The binding site on ferrous iron transport protein A from Sphingobium poses a mixed chemical problem. Helical valine, methionine and leucine side chains offer a greasy surface, but they lie among charged groups, a histidine and loop asparagines. A nanobody has to cover the hydrocarbon without leaving those polar groups stripped of water and short of partners. All structures and binding effects here are predictions, made by evaluating computer-built complexes, and none is measured.

The target sequence is MSRAINLSTTPETVQALCVRHNVGISTLEALPEGGCRVVLLNMVGADMVRLKMKDKIIKGTVIRSGQYHARAAGIRPR

The starting nanobody is QVQLQESGGGLVQAGGSLRLSCAASGNILSGHPNGWYRQAPGKEREFVAAISSGDNTFYADSVKGRFTISRDNAKNTVYLQMNSLKPEDTAVYYCASGASDYWGQGTQVTVSS

Predicted structure:
Amino acid sequence: MSRAINLSTTPETVQALCVRHNVGISTLEALPEGGCRVVLLNMVGADMVRLKMKDKIIKGTVIRSGQYHARAAGIRPR
Amino acid sequence: QVQLQESGGGLVQAGGSLRLSCAASGNILSGHPNGWYRQAPGKEREFVAAISSGDNTFYADSVKGRFTISRDNAKNTVYLQMNSLKPEDTAVYYCASGASDYWGQGTQVTVSS
Repeated sequence: MSRAINLSTTPETVQALCVRHNVGISTLEALPEGGCRVVLLNMVGADMVRLKMKDKIIKGTVIRSGQYHARAAGIRPR
Repeated sequence: QVQLQESGGGLVQAGGSLRLSCAASGNILSGHPNGWYRQAPGKEREFVAAISSGDNTFYADSVKGRFTISRDNAKNTVYLQMNSLKPEDTAVYYCASGASDYWGQGTQVTVSS
């Protein structure tokens, strides 16, 4: 089970959902190629976000902010 | 130290019902999301149901229509009503709170065919 989720929506949308349900966020990062990565404080919060945003979960590899400059010349489609 | 304690498990025939309870020793249920998880031997712990601080409910697809999560804030207790039980529901059931990263000790549910 993981508390980290990659989502094809904005950090603002994820934050609003979490506030509405009193779900604690550990980290929230915008992804360079769109979407965001959220880490929830606990598994209940993570599973609630997965259920509410099931159709927005990014499956597969994402580019993280710390990796952005290393991949600037060749962004692969996903 | 805050603890969660599950109770209400047991042996039941397929088609039967059980009601699980989760009592907290601290104020970690009211105002927070709470949930139920289960783990069968040799499998990963899986999500079963959750209830938000605003009493919205969420269920895994495998239990929708059969299980109902509820909360009684006055008793500091979360419940899982399990109806139409199937052998694949056999597992140790754990409750969890969105206020902490602690699990209860679990209660065994065994559904015989």

Numbering runs sequentially along each chain, not by an antibody scheme. At the outset, the binder's framework residues Y37, F47 and W103 cover target M43, V44, D47 and L51. P33 in CDR1 rests against target N22, V44 and M48, CDR2 meets target H21 and M48, and the CDR3 backbone hydrogen-bonds to target N42.

The first variant, G35->Y + A50->I + A99->P + D101->F, is predicted to bind far worse than the start. Binder G35 in CDR1 originally grazes target V44, A50 in CDR2 lies against target M48, and both CDR3 positions skim target N42. The variant cannot be placed reliably. Added bulk may crowd the interface, but no single change can be blamed.

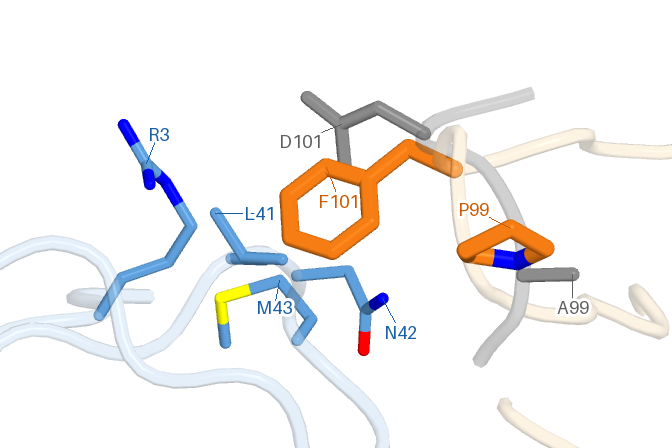
D101->F and A99->P are overlaid on the earlier pose near target L41, N42 and M43, with old side chains gray, new ones orange and target residues blue. Throughout, dashed lines are the polar contacts of just the one model drawn; only those that persist from model to model count as bonds in the text.

S52->N + S53->I, in CDR2, scores far above the start. Binder S52 simply leans on target H21, whereas asparagine hydrogen-bonds to that residue's backbone and reaches target M48. Isoleucine turns a glancing contact with target N22 into real packing. Both longer side chains seem to span gaps that serine leaves, apparently outweighing the hydrogen bonds lost at binder G31 and Y37. The pair is kept, and this design becomes the current lead.

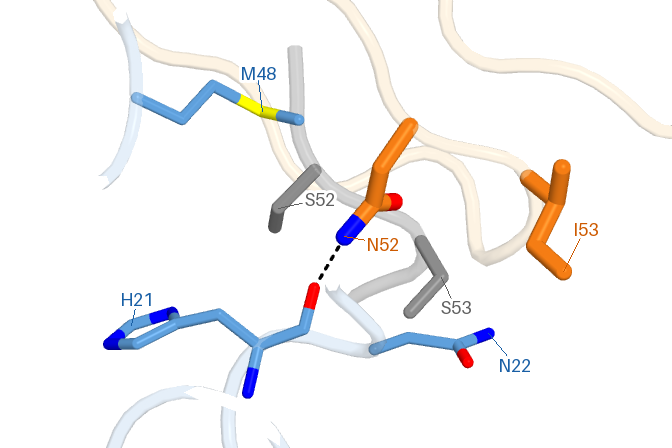
S52->N and S53->I are shown with target H21, N22 and M48.

P33->N + F58->W comes out far behind the current lead in the prediction. In CDR1, asparagine trades proline's contact with target V44 for packing against target M48 and a hydrogen bond to the target N22 backbone. In CDR2, tryptophan covers target H21, M48, L51 and K52, just as phenylalanine does. Binder N52 loses target M48, but the contacts hardly explain so large a drop.

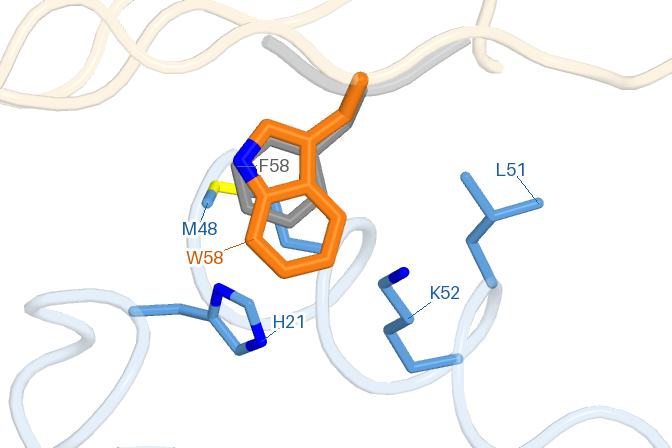
F58->W appears among target H21, M48, L51 and K52.

D55->G + F58->N is predicted to weaken binding sharply. Binder D55 has no lasting partner, while F58 spreads its ring over the target's helical surface around M48. No dependable complex emerges. Replacing that broad ring with a small amide is the likelier cause, though the two changes are not separated.

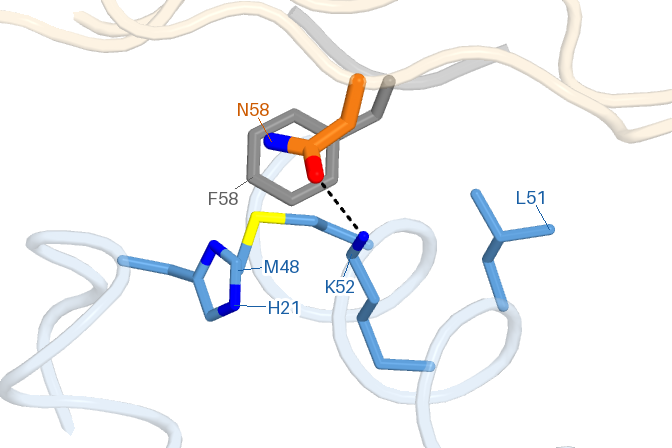
F58->N is drawn beside target H21, M48, L51 and K52.

N52->I alone scores far below the current lead. Isoleucine still touches target H21, but it cannot supply the amide's hydrogen bond to the backbone and no longer meets target M48. The binder shifts, with CDR1 gaining contacts at target N22 and V23 as binder A50 and F58 come off target M48. The asparagine probably helps hold CDR2 in register.

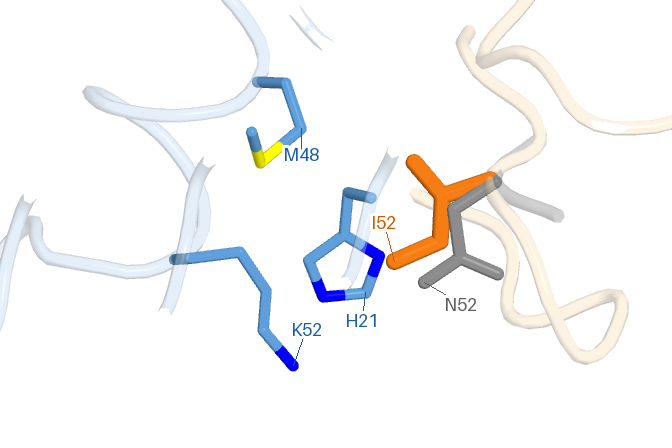
N52->I is shown near target H21, M48 and K52, with the old binder superimposed on the new pose.

N34->R + I53->D + F58->D + S97->I is predicted to bind much worse. Binder N34 and S97 only brush target V44, but I53 and F58 provide packing at target N22 and around target M48. The variant's placement is uncertain. Carboxylates are costly to bury, which may make them poor substitutes at those two positions.

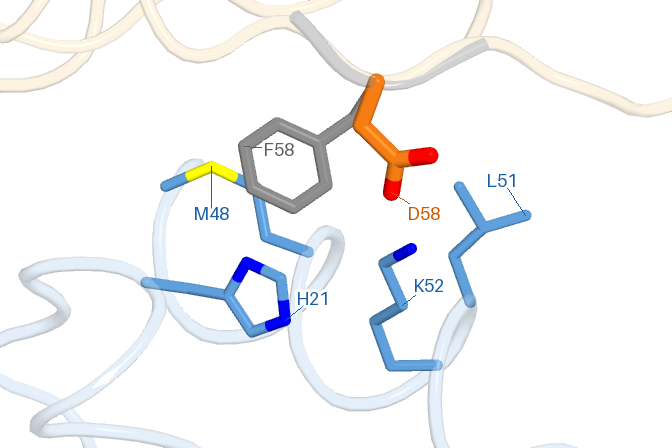
F58->D is overlaid on the earlier pose beside target H21, M48, L51 and K52.

P33->M + N34->M + I53->N + G98->Q falls far behind in the prediction. Binder M33 extends from target V44 to V23 and M48, Q98 in CDR3 hydrogen-bonds through its backbone to target N42, and M34 stays peripheral. However, binder N53 scarcely reaches target N22, and A50 and N52 both lose target M48. The new contacts apparently fail to repay the loosening of CDR2.

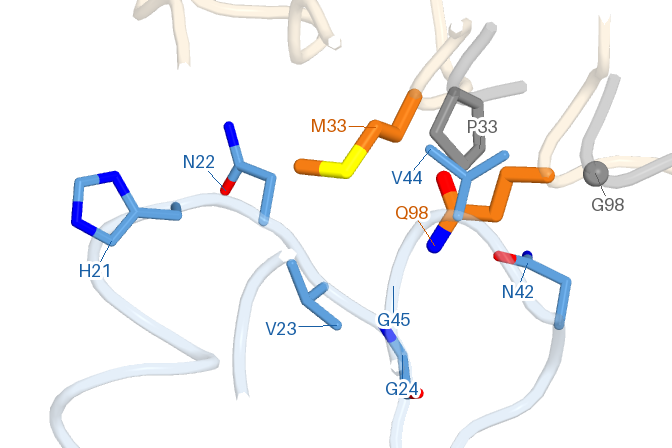
P33->M and G98->Q appear with target N22, V23, N42 and V44.

P33->Y + N34->W + I53->Q + F58->Q scores far below the current lead. Large aromatics enter CDR1 beside target V44, while glutamines replace the hydrophobic side chains lying against target N22 and M48. Crowding and lost packing are both plausible, but there is no trustworthy structure to distinguish them.

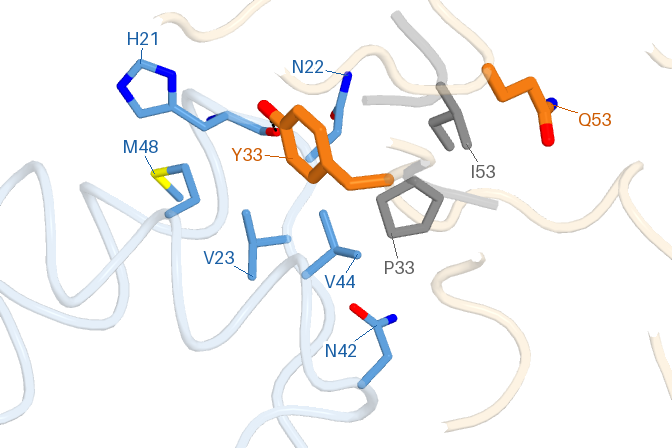
P33->Y and I53->Q are seen near target H21, N22, V44 and M48.

N52->D + I53->A is predicted to weaken binding. Aspartate hydrogen-bonds to target H21, but the bond to its backbone and the contact with target M48 disappear. Alanine is too short to press against target N22. Binder G31 and Y37 recover their original hydrogen bonds, while P33 loses target V44 and F58 loses target L51. Aspartate has asparagine's shape without its hydrogen-bond donor, which may be part of the cost.

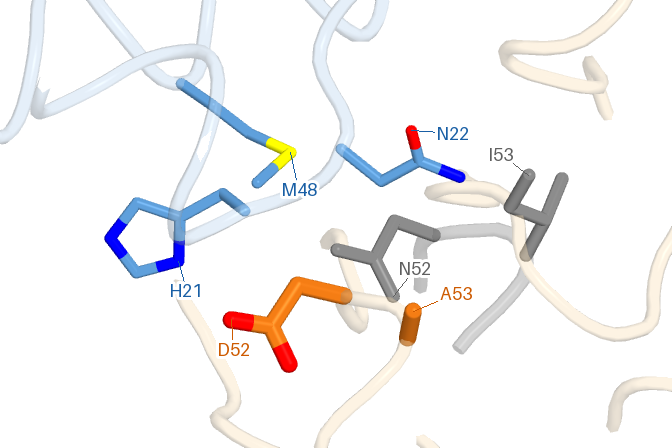
N52->D and I53->A are drawn with target H21, N22 and M48.

N34->L + G35->Q + A50->V + G98->A is predicted to bind far worse. Binder positions 34, 35 and 98 lie at the edge of target V44, and A50 sits against target M48. The modelled complex is too uncertain to read. As in the first variant, positions 35 and 50 both grow, suggesting limited room there.

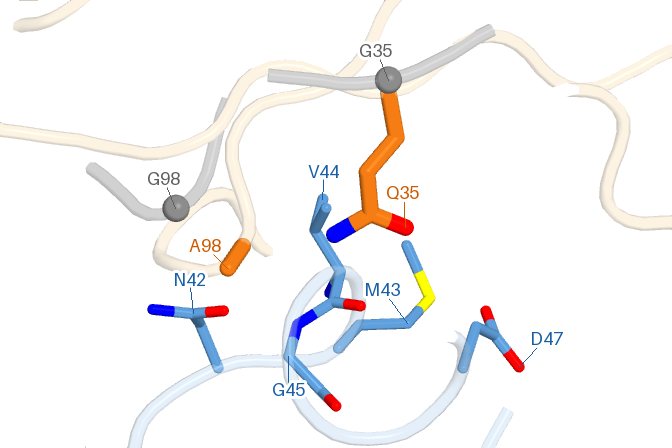
G98->A and G35->Q are overlaid on the earlier pose near target N42, M43, V44 and D47.

P33->M + N34->I, in CDR1, scores far below the current lead. Methionine keeps target V44 and adds target M48, while position 34 remains marginal. Binder A50 and N52 again lose target M48, and F58 loses target L51. Both variants carrying M33 thus suggest that it competes with CDR2 for the same target methionine.

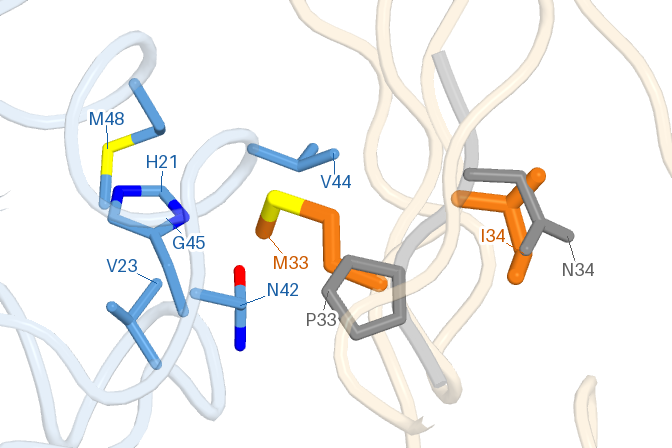
P33->M and N34->I are shown beside target V23, V44 and M48.

F58->Y is predicted to strengthen binding. The ring keeps its contacts with target H21, M48, L51 and K52, and the residue gains a hydrogen bond to target H21, presumably through its hydroxyl. Adding a polar partner while preserving the aromatic surface seems worth the packing that binder Y37 and W103 lose at target M43. Y58 joins N52 and I53 in the current lead.

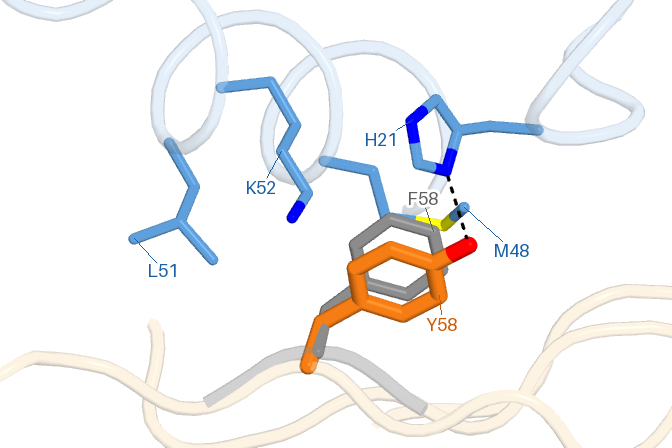
F58->Y appears with target H21, M48, L51 and K52.

P33->Q + G54->N + D55->G + Y59->D comes out ahead in the prediction. Glutamine retains target V44, adds target M48 and hydrogen-bonds to the target N22 backbone, all without displacing CDR2. In that loop, N54 only grazes target N22, G55 has no stable contact, and D59 skims target L51 as the tyrosine did. Q33 offers the most visible explanation, but it is not tested alone. All four changes pass into the current lead.

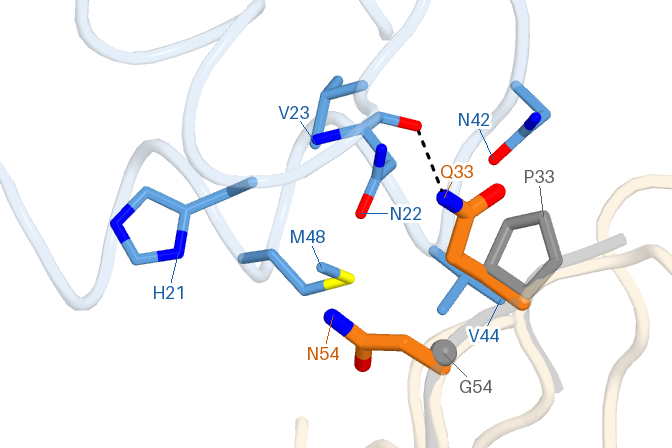
P33->Q and G54->N are drawn near target H21, N22, V44 and M48.

Q33->L + Y58->E is predicted to weaken binding greatly. The nanobody docks differently, with L33 now against target D47, M48 and L51 and its backbone bonded to that aspartate. Binder E58 forms a salt bridge with target K52. That pairing seems a poor exchange for the aromatic packing and the hydrogen bonds to target H21 and N22.

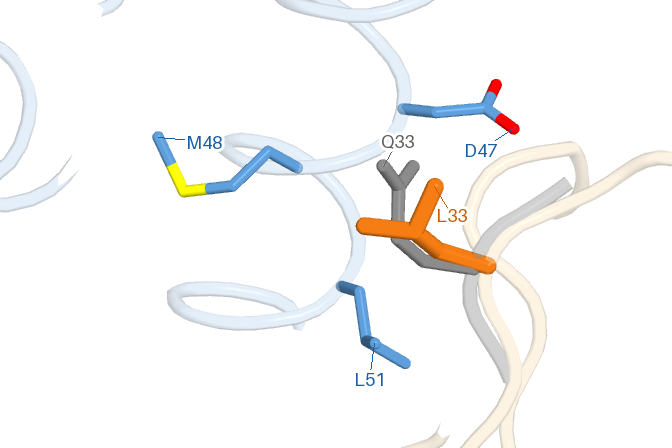
Q33->L is shown with target D47, M48 and L51, the old binder superimposed on the new pose.

N52->Y + I53->L + D59->Y + G98->W scores far below the current lead. The amide bonded to the target H21 backbone is gone, the side chain against target N22 changes shape, and large rings replace light contacts near target L51 and N42. No reliable arrangement is found, although the result fits the earlier cost of replacing binder N52.

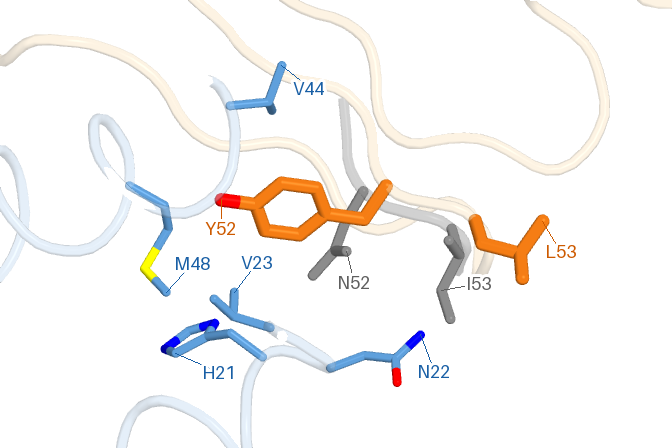
N52->Y and I53->L appear beside target H21, N22 and M48.

Y58->L alone is predicted to bind much worse. Leucine lies against target M48, L51 and K52 but gives up both the packing and the hydrogen bond at target H21. Binder I53 also slips off target N22, and Y37 loses its bond to the target M43 backbone. Hydrophobicity alone seems insufficient here without the reach to the histidine.

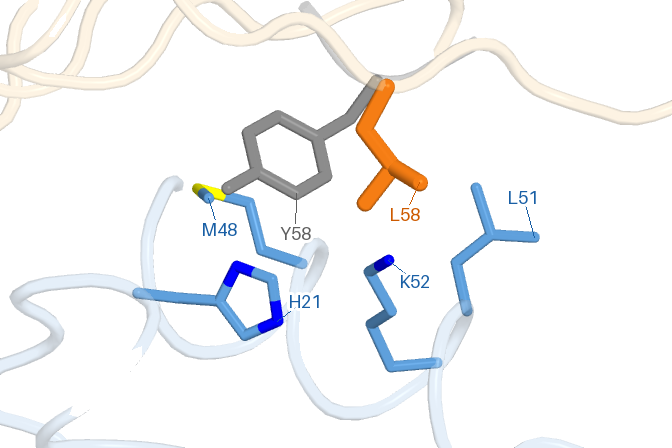
Y58->L is seen among target H21, M48, L51 and K52.

A50->I + I53->A comes out far behind in the prediction. Binder I50 adds target V44 and D47 to its contact with M48, while A53 leaves target N22. CDR1 gains hydrogen bonds, but binder N52 loses both the target H21 backbone and target M48. The larger residue may wedge CDR2 away, or the smaller one may leave it unsupported.

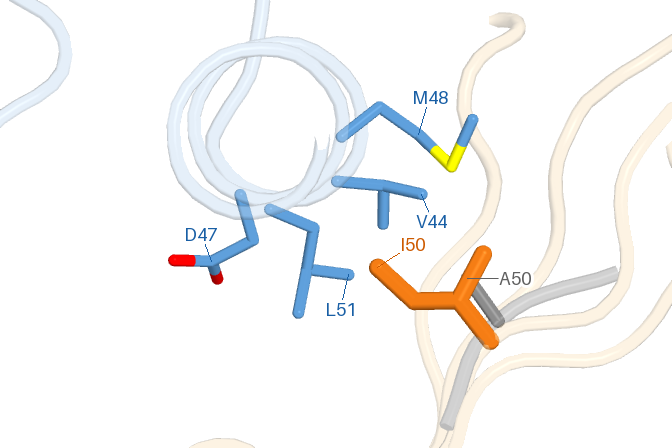
A50->I is drawn with target V44, D47, M48 and L51.

The best design overall carries P33->Q + S52->N + S53->I + G54->N + D55->G + F58->Y + Y59->D. It is predicted to bind far better than the start, with a confidently modelled interface.

Its sequence is QVQLQESGGGLVQAGGSLRLSCAASGNILSGHQNGWYRQAPGKEREFVAAININGNTYDADSVKGRFTISRDNAKNTVYLQMNSLKPEDTAVYYCASGASDYWGQGTQVTVSS

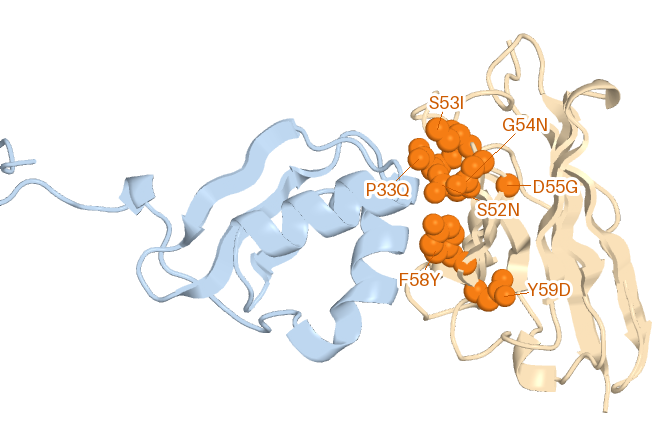
The whole final complex shows the target in pale blue and the binder in pale orange, with side chains that differ from the start as orange spheres.

The predictions favor a binder that surrounds target M48 while hydrogen-bonding to target H21 and N22. The clearest preferences, each supported by single changes, are asparagine at binder position 52, for the histidine's backbone, and tyrosine at 58, for aromatic packing with a polar tip. Isoleucine at 53, glutamine at 33 and small residues at 35 and 50 are supported only in combinations. Binder framework residues Y37, F47 and W103 cover target M43 and D47, and binder D61 pairs with target K54, though none of these is varied.

The predictions argue against non-aromatic residues at binder position 58, methionine at 33 and extra bulk at 35 and 50. Above all, they disfavor gaining new contacts at the price of pulling binder N52 away from target H21 and M48.